The target was a winged helix-turn-helix transcriptional regulator from Pseudomonadota.

Its sequence: MKAIAHPLRLKILCVLGEDQVSVQEIVEAVGTSQSNISQHLAILRDKGILSARKDANRVFYRVSDRRTLRLILLMREVFCGIPAPT

The starting nanobody, numbered sequentially along its chain: QVQLVESGGGSVQPGESLRLSCQASGRLRAFIAVAWYRQAPGKQRELVARILIGGSTDYGDSAWGRFTISRDNTRNTVYLQMTSLNVEDTAVYYCNGYKFSSGDDVDVVAYWGRGTQVTVSS

Modelled complex:
């Protein structure tokens, strides 16, 4: 949980959700530099929270830690600011 | 400011299909979620469908099995394909998008289109 307490890492996790998302898409959604995003992605990967996959010249990330994924999906409004359905 | 513009509404007969479009004036990829809501006269606005930036989708109870949300990032457009329409689907359909607010928090800012009327009548 401590690895995801940083606001920028929380935004990254919200963007990922249960999907695979490219680094470029993460950068566009979060709105900071690619180097800054890559540093946080590396931290989350090194802690086993994310995994990376290369496809041609693009790198995709997904949440691989099941506890973190369950937390994101359960608490999406609180952690991500996305309103609950209806 | 980013704008969302709906199109594709109109009058159809029960059982027919209709596709709604929501075009973003900026980059669609900047939205973390894009959704369709609808509001019929005398009813509360309700979620119809939502698509997240990574492709995951959520559907409201009224849309289950009949409607499909999809996204085309090249055209900066989100679609709602509606099939097997009935008179209870008559409503104004609104496009809605969320972006992260600026700063260090994880809050979002909502953007709404003006809506497009769908009327289903025999």
């Amino acid at each position: 949980m401590k690895a995801i307490a940083h606001p920028l890492r929380l935004k990254i996790l919200c963007v990922l959700g249960e999907d695979q998302v490219s680094v470029q898409e993460i950068v566009e959604a979060v709105g900071t530099s690619q180097s800054n995003i890559s540093q946080h992605l590396a931290i989350l990967r090194d802690k086993g929270i994310l995994s990376a996959r290369k496809d041609a010249n693009r790198v995709f990330y997904r949440v691989s830690d099941r506890r973190t994924l369950r937390l994101i999906l359960l608490m999406r409004e609180v952690f991500c600011g996305i309103p609950a359905p209806t | 400011q980013v704008q969302l513009v709906e199109s594709g509404g109109g009058s159809v007969q029960p059982g027919e299909s209709l596709r709604l479009s929501c075009q973003a004036s900026g980059r669609l990829r900047a939205f973390i979620a894009v959704a369709w809501y609808r509001q019929a006269p005398g009813k509360q606005r309700e979620l119809v469908a939502r698509i997240l930036i990574g492709g995951s989708t959520d559907y409201g109870d009224s849309a289950w099995g009949r409607f499909t949300i999809s996204r085309d990032n090249t055209r900066n457009t989100v679609y709602l394909q509606m099939t097997s329409l009935n008179v209870e689907d008559t409503a104004v359909y609104y496009c809605n998008g969320y972006k992260f607010s600026s700063g260090d928090d994880v809050d979002v800012v909502a953007y709404w289109g003006r809506g497009t009327q769908v009327t289903v009548s025999s």

All structures and binding changes described here were computed predictions, not measurements.

## Step 1: Tyr98Lys

We begin in the binder's CDR3 with Tyr98Lys, which increased predicted affinity greatly. The tyrosine had rested against target Pro83, whereas the lysine hydrogen-bonded to the backbone of target Gly81. A flexible side chain ending in an amine probably suited the exposed backbone of this loop. Nearby contacts shifted too, with binder Ala33 and Leu52 settling against target Ile82. This design became the running best.

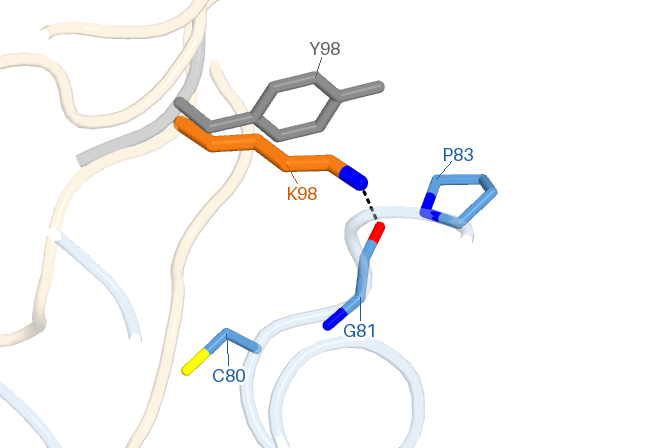
Tyr98Lys, with the old side chain in gray, the new one in orange, and target Cys80, Gly81 and Pro83 in blue. The close-ups each come from a single predicted structure, whose polar contacts are dashed; some don't hold up in repeat predictions, and the text doesn't count them.

## Step 2: Ala33Gly + Asp105Ser

Ala33Gly + Asp105Ser, in CDR1 and CDR3, was predicted to bind more weakly than the running best and was dropped. Without its methyl group, binder position 33 lost touch with target Ile82, while Ser105 gained a backbone hydrogen bond to target Lys11. The lost packing or glycine's flexibility may have outweighed that bond.

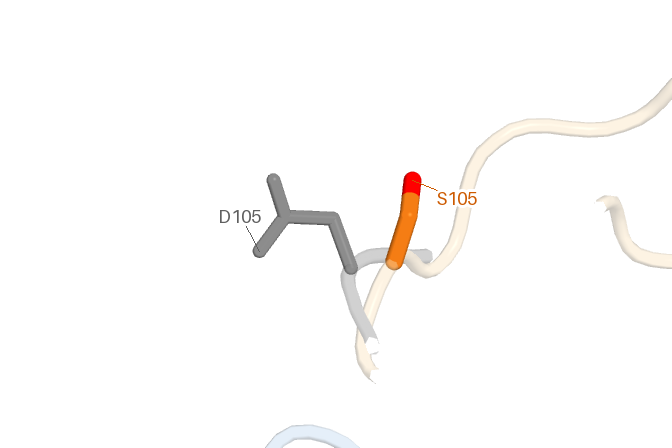
Asp105Ser, with no target residue near enough to draw.

## Step 3: Gly55Pro + Phe100Trp

Next came Gly55Pro + Phe100Trp, in CDR2 and CDR3, and the predicted effect was strongly negative. Binder Pro55 leaned on target Asp19. Trp100 kept the phenylalanine's contacts with target Lys11, Cys14, Val15 and Val30 and added Ala29, but binder Val106 came away from target Pro7 and Leu10. Perhaps the larger ring displaced CDR3, or proline strained CDR2. Neither was kept.

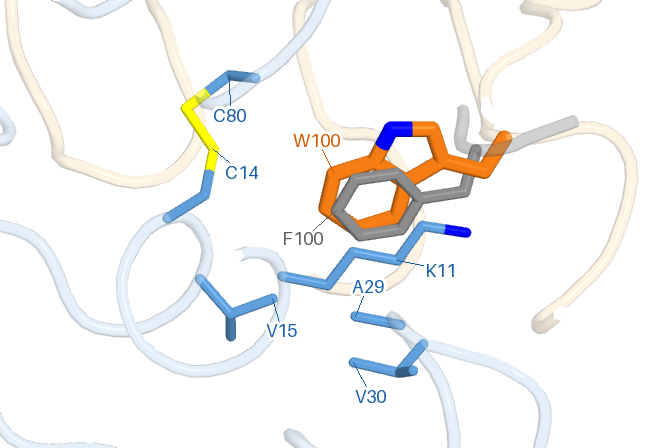
Phe100Trp among target Lys11, Cys14, Val15, Ala29, Val30 and Cys80.

## Step 4: Leu52Met

With Leu52Met in CDR2, the design was expected to be a stronger binder. Leucine had packed against target Ile82, and methionine reached target Arg76 as well, plausibly because its longer, unbranched chain could span both. Binder Ser56 also gained contact with target Glu18, although binder Ala33 and Ile53 lost some packing. Met52 joined Lys98 in the running best.

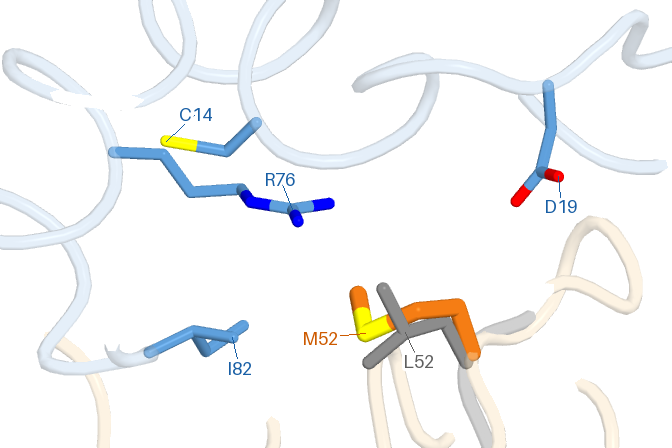
Leu52Met beside target Cys14, Asp19, Arg76 and Ile82.

## Step 5: Arg50Lys + Phe100Lys

By the model, Arg50Lys + Phe100Lys made the nanobody far less likely to bind, and it was discarded. In CDR2, Arg50 had lain against target Ile82 and Pro83, while CDR3's Phe100 had covered a largely hydrophobic patch. The variant could not be placed reliably on the target, so its contacts were unknown. Putting a charge where the ring had been was a plausible cost, though the two mutations were not separated.

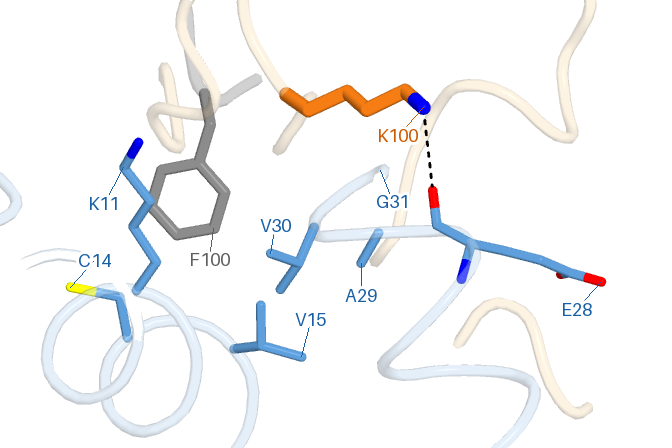
Phe100Lys with target residues including Lys11, Cys14, Val15 and Val30.

## Step 6: Arg29Lys

Arg29Lys, in CDR1, left predicted affinity about the same. The arginine had both touched target Glu28 and formed a salt bridge with it, and the lysine kept only the packing. This suggested that the bridge contributed little, as often happens when water competes for the charges. The running best stood.

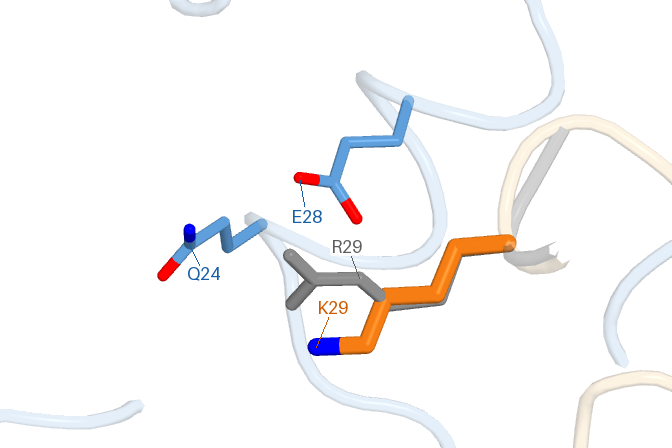
Arg29Lys near target Gln24 and Glu28.

## Step 7: Arg29His + Asp58Ile

Arg29His + Asp58Ile, in CDR1 and CDR2, was expected to give a weaker binder and was set aside. Binder His29 touched target Glu25 and Glu28, replacing the salt bridge with a hydrogen bond, and Ile58 met target Pro85. Elsewhere, binder Val106 lost target Pro7. These mixed changes did not clearly explain the decline or point to either mutation.

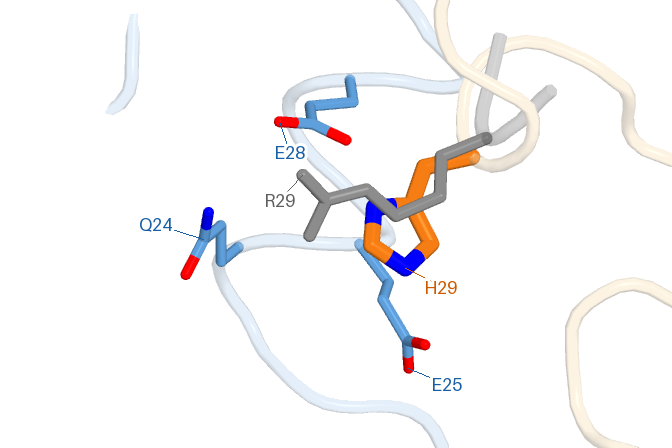
Arg29His near target Gln24, Glu25 and Glu28.

## Step 8: Arg29Ala

What about trimming that CDR1 side chain to a methyl group? The predicted effect of Arg29Ala was neutral. The alanine only grazed the target's Glu28 and Ala29, giving up both the salt bridge and the close packing. So a contact that looked convincing in the structure appeared dispensable. The running best retained its arginine.

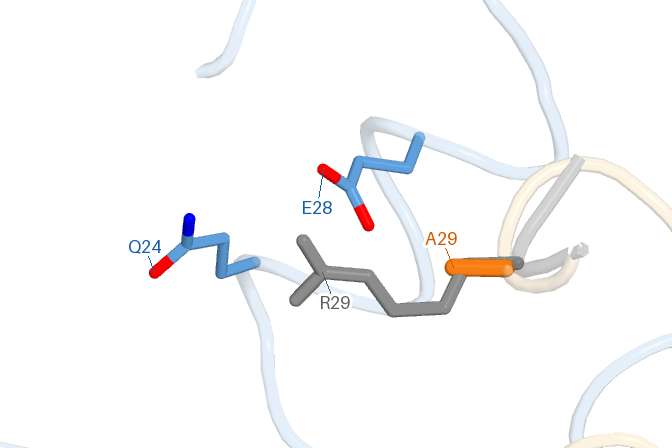
Arg29Ala alongside target Gln24 and Glu28.

## Step 9: Ile53Val + Asp107Glu

The design carrying Ile53Val + Asp107Glu was predicted to bind more tightly. In CDR2, isoleucine had only skimmed target Val15, Glu25 and Ala29, while the smaller valine sat against Ala29. Position 107, in CDR3, made no lasting target contact before or after. A neater fit for valine was one possible reason, but an indirect effect of Glu107 could not be excluded. Both entered the running best.

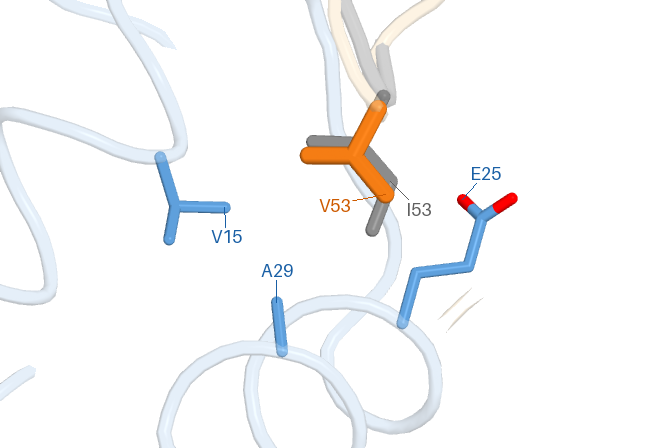
Ile53Val beside target Val15, Glu25 and Ala29.

## Step 10: Gly55Asn + Phe100Trp

Predicted affinity decreased with Gly55Asn + Phe100Trp, so neither mutation stayed. Binder Asn55, like glycine, scarcely reached target Asp19. Trp100 gained target Cys14 but gave up Val15 and Val30, and binder Ile32, Val53 and Val106 each lost packing. Both tryptophan designs had now disturbed other contacts, suggesting an oversized ring, although each also carried a mutation at position 55.

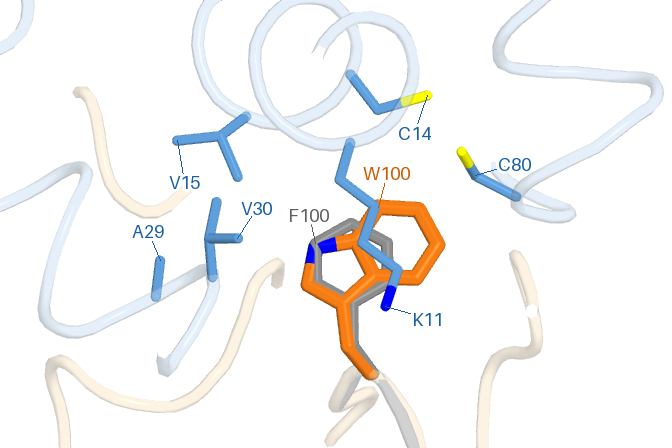
Phe100Trp with target Lys11, Cys14, Val15, Ala29, Val30 and Cys80.

## Step 11: Asp104Gly

Asp104Gly, in CDR3, was about as likely to bind as the running best, by the model. Aspartate and glycine alike only brushed target Pro7 and Lys11. The acid apparently gained little from having that lysine nearby, and the mutation was not carried forward.

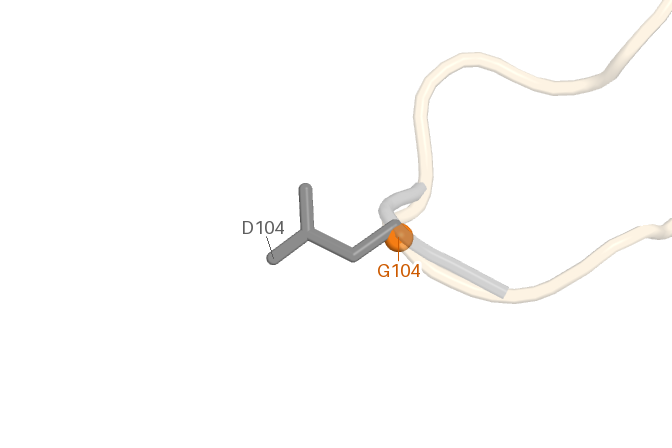
Asp104Gly, with no target residue close enough to show.

## Step 12: Arg50Val

For Arg50Val, in CDR2, the predicted effect was negative. Arginine had rested on target Ile82, whereas valine met target Pro83, as did the binder's framework residues Tyr37 and Leu47. Meanwhile binder Lys98 lost its hydrogen bond to target Gly81, and Phe100 lost target Val15. The shorter side chain may have let the interface shift at the expense of more useful contacts. Arg50 stayed.

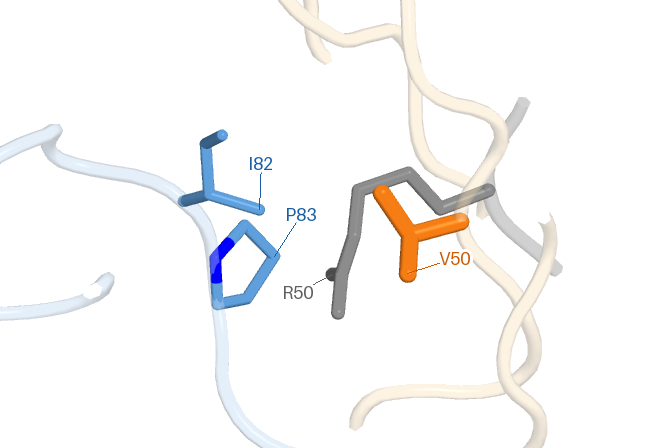
Arg50Val next to target Ile82 and Pro83.

## Step 13: Ser56Leu

Still in CDR2, Ser56Leu was predicted to bind more weakly and was dropped. Serine had hydrogen-bonded to target Asp19 through both its backbone and its side chain. Leucine kept the backbone bond and lay against target Glu18 and Asp19, but had no hydroxyl to offer. That loss probably mattered on this acidic loop, even with a new salt bridge from binder Arg71 to target Glu25.

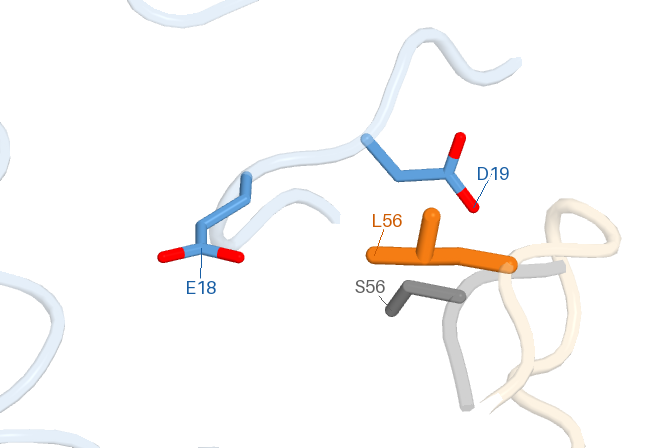
Ser56Leu beside target Glu18 and Asp19.

## Step 14: Gly54Ser + Phe100Tyr

Gly54Ser + Phe100Tyr, in CDR2 and CDR3, decreased predicted affinity sharply and was discarded. Binder Ser54 gained a hydrogen bond to target Asp19, but Ser56 lost its backbone bond there. Tyr100 bonded to the backbone of target Lys11 while leaving Val15, Val30 and Cys80, and binder Lys98 lost target Gly81. The new hydroxyls seemed to find partners at the cost of the existing fit, and either could have been responsible.

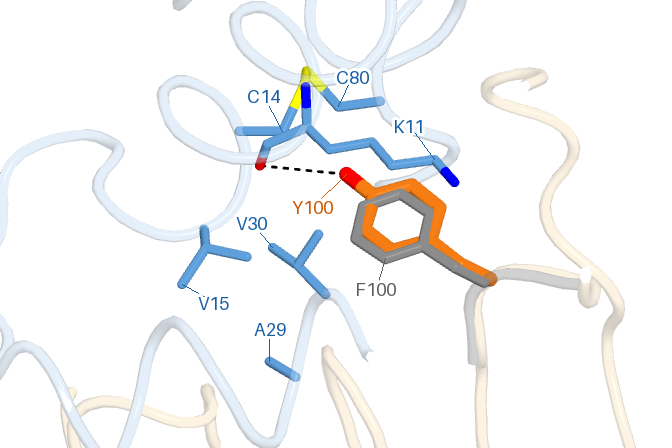
Phe100Tyr among target Lys11, Cys14, Val15, Ala29, Val30 and Cys80.

## Step 15: Val34Leu

With Val34Leu in CDR1, the nanobody was expected to bind about as well as before. Neither side chain made sustained contact with the target, which probably explained the indifference. Binder Val53 slipped off target Ala29 without an evident penalty, and the running best was unchanged.

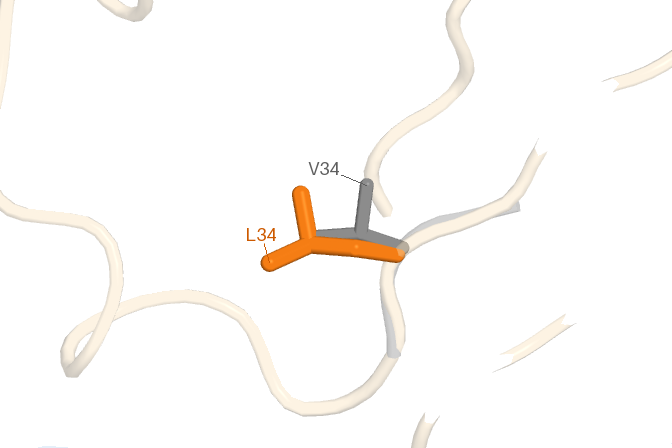
Val34Leu, with no target residue within drawing range.

## Step 16: Gly55Leu

Gly55Leu, in CDR2, had essentially no predicted effect and was not adopted. Leucine made only glancing contact with target Asp19, just as glycine had, and binder Val53 again lost target Ala29. Position 55 could evidently accept a side chain. That cast more suspicion on Trp100 in the earlier pairs, without clearing proline or asparagine.

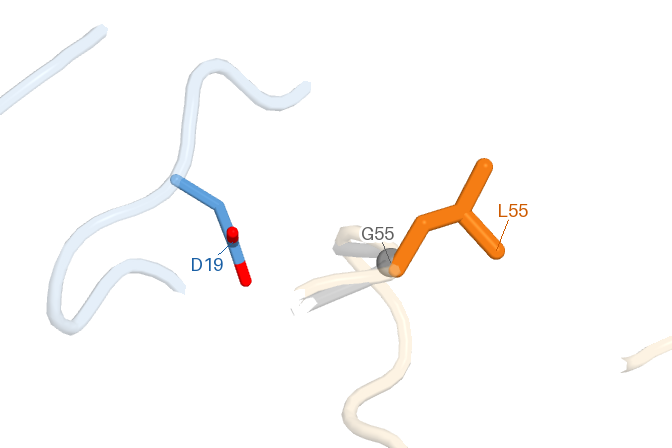
Gly55Leu near target Asp19.

## Step 17: Met52Leu + Val53Ile

Met52Leu + Val53Ile restored two original CDR2 residues, and the result was less likely to bind, by the model. Binder Leu52 held target Ile82 but lost Arg76, while Ile53 still touched target Ala29. Binder Arg50 and Ser56 also lost packing. This agreed with the earlier gain from methionine alone, and the running best kept Met52 and Val53.

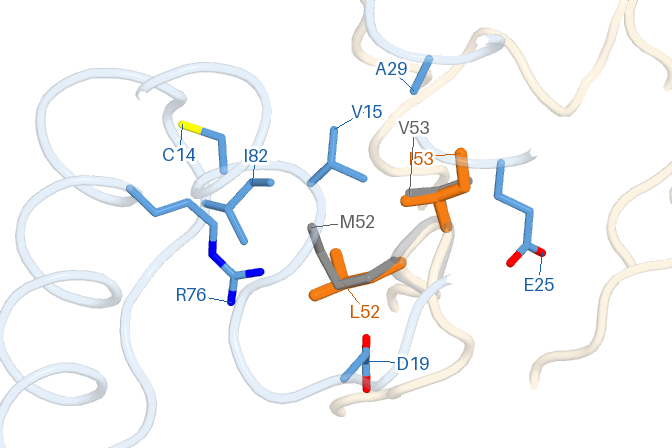
Met52Leu + Val53Ile with target residues including Val15, Ala29, Arg76 and Ile82.

## Step 18: Ser56Asp

Ser56Asp, in CDR2, was expected to make a much weaker binder. The backbone hydrogen bond to target Asp19 survived, but the side-chain bond vanished, and a negative charge now sat close to target Glu18 and Asp19. Repulsion would explain why aspartate fared even worse than leucine had. Serine remained.

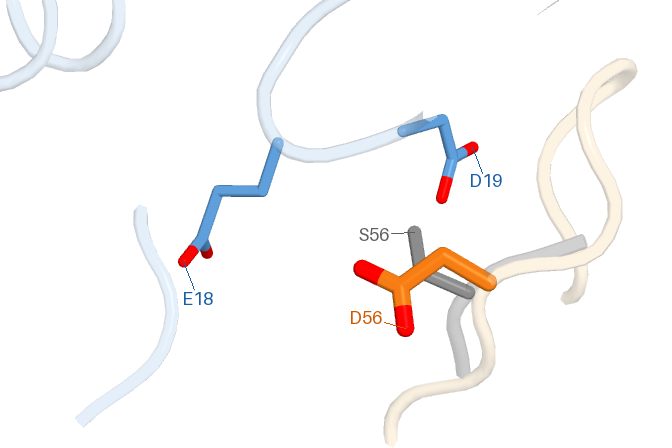
Ser56Asp next to target Glu18 and Asp19.

## Step 19: Ser101Arg + Asp105Ser

Predicted affinity held roughly steady with Ser101Arg + Asp105Ser, both in CDR3. Binder Arg101 lost the serine's faint contact with target Lys11, while Ser105 again made a backbone hydrogen bond to that lysine. Neither mutation was kept. The result hinted that Ala33Gly had been the costly partner in step 2, although Asp105Ser was never tried alone.

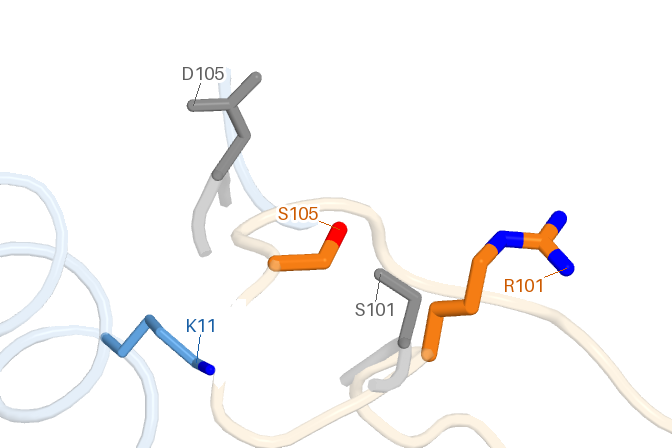
Ser101Arg + Asp105Ser near target Lys11.

## What this target wants from a binder

The best design overall came from step 9. It carried Leu52Met + Ile53Val + Tyr98Lys + Asp107Glu and was predicted to bind far more tightly than the starting nanobody.

Its sequence: QVQLVESGGGSVQPGESLRLSCQASGRLRAFIAVAWYRQAPGKQRELVARIMVGGSTDYGDSAWGRFTISRDNTRNTVYLQMTSLNVEDTAVYYCNGKKFSSGDDVEVVAYWGRGTQVTVSS

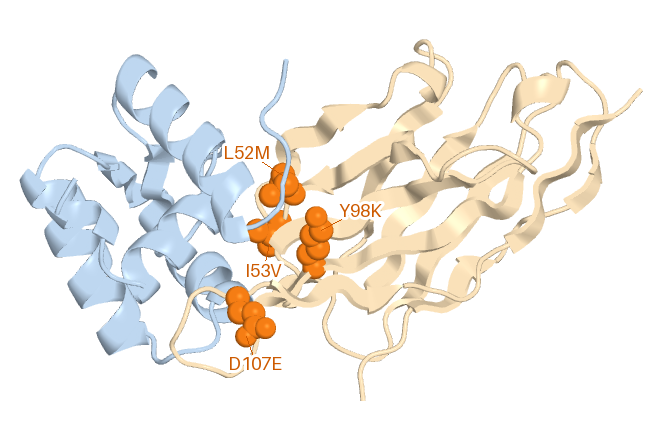
The final complex, with the target in pale blue, the binder in pale orange and the mutated side chains as orange spheres.

So what should we take away? Around the target's Gly81 to Pro83 loop, the predictions favored long, flexible binder side chains: Lys98 to hydrogen-bond with the backbone, Met52 to span target Ile82 and Arg76, and arginine over valine at position 50. At the acidic target Glu18 and Asp19, they favored a small, neutral hydrogen-bond donor, binder Ser56, over leucine and especially over another acid.

On the patch formed by target Lys11, Val15, Val30 and Cys80, they favored keeping the plain aromatic ring of binder Phe100, with Val106 packed nearby. Every design with a larger, more polar or charged residue at position 100 did worse, although each carried a second mutation. Binder Val53 and Glu107 were favored as a pair, while positions 29, 34, 55 and 104 each tolerated a substitution without benefit.

The things to avoid, by these predictions, were a negative charge facing the acidic loop and new contacts that came at the expense of those made by binder Ser56, Lys98 and Phe100.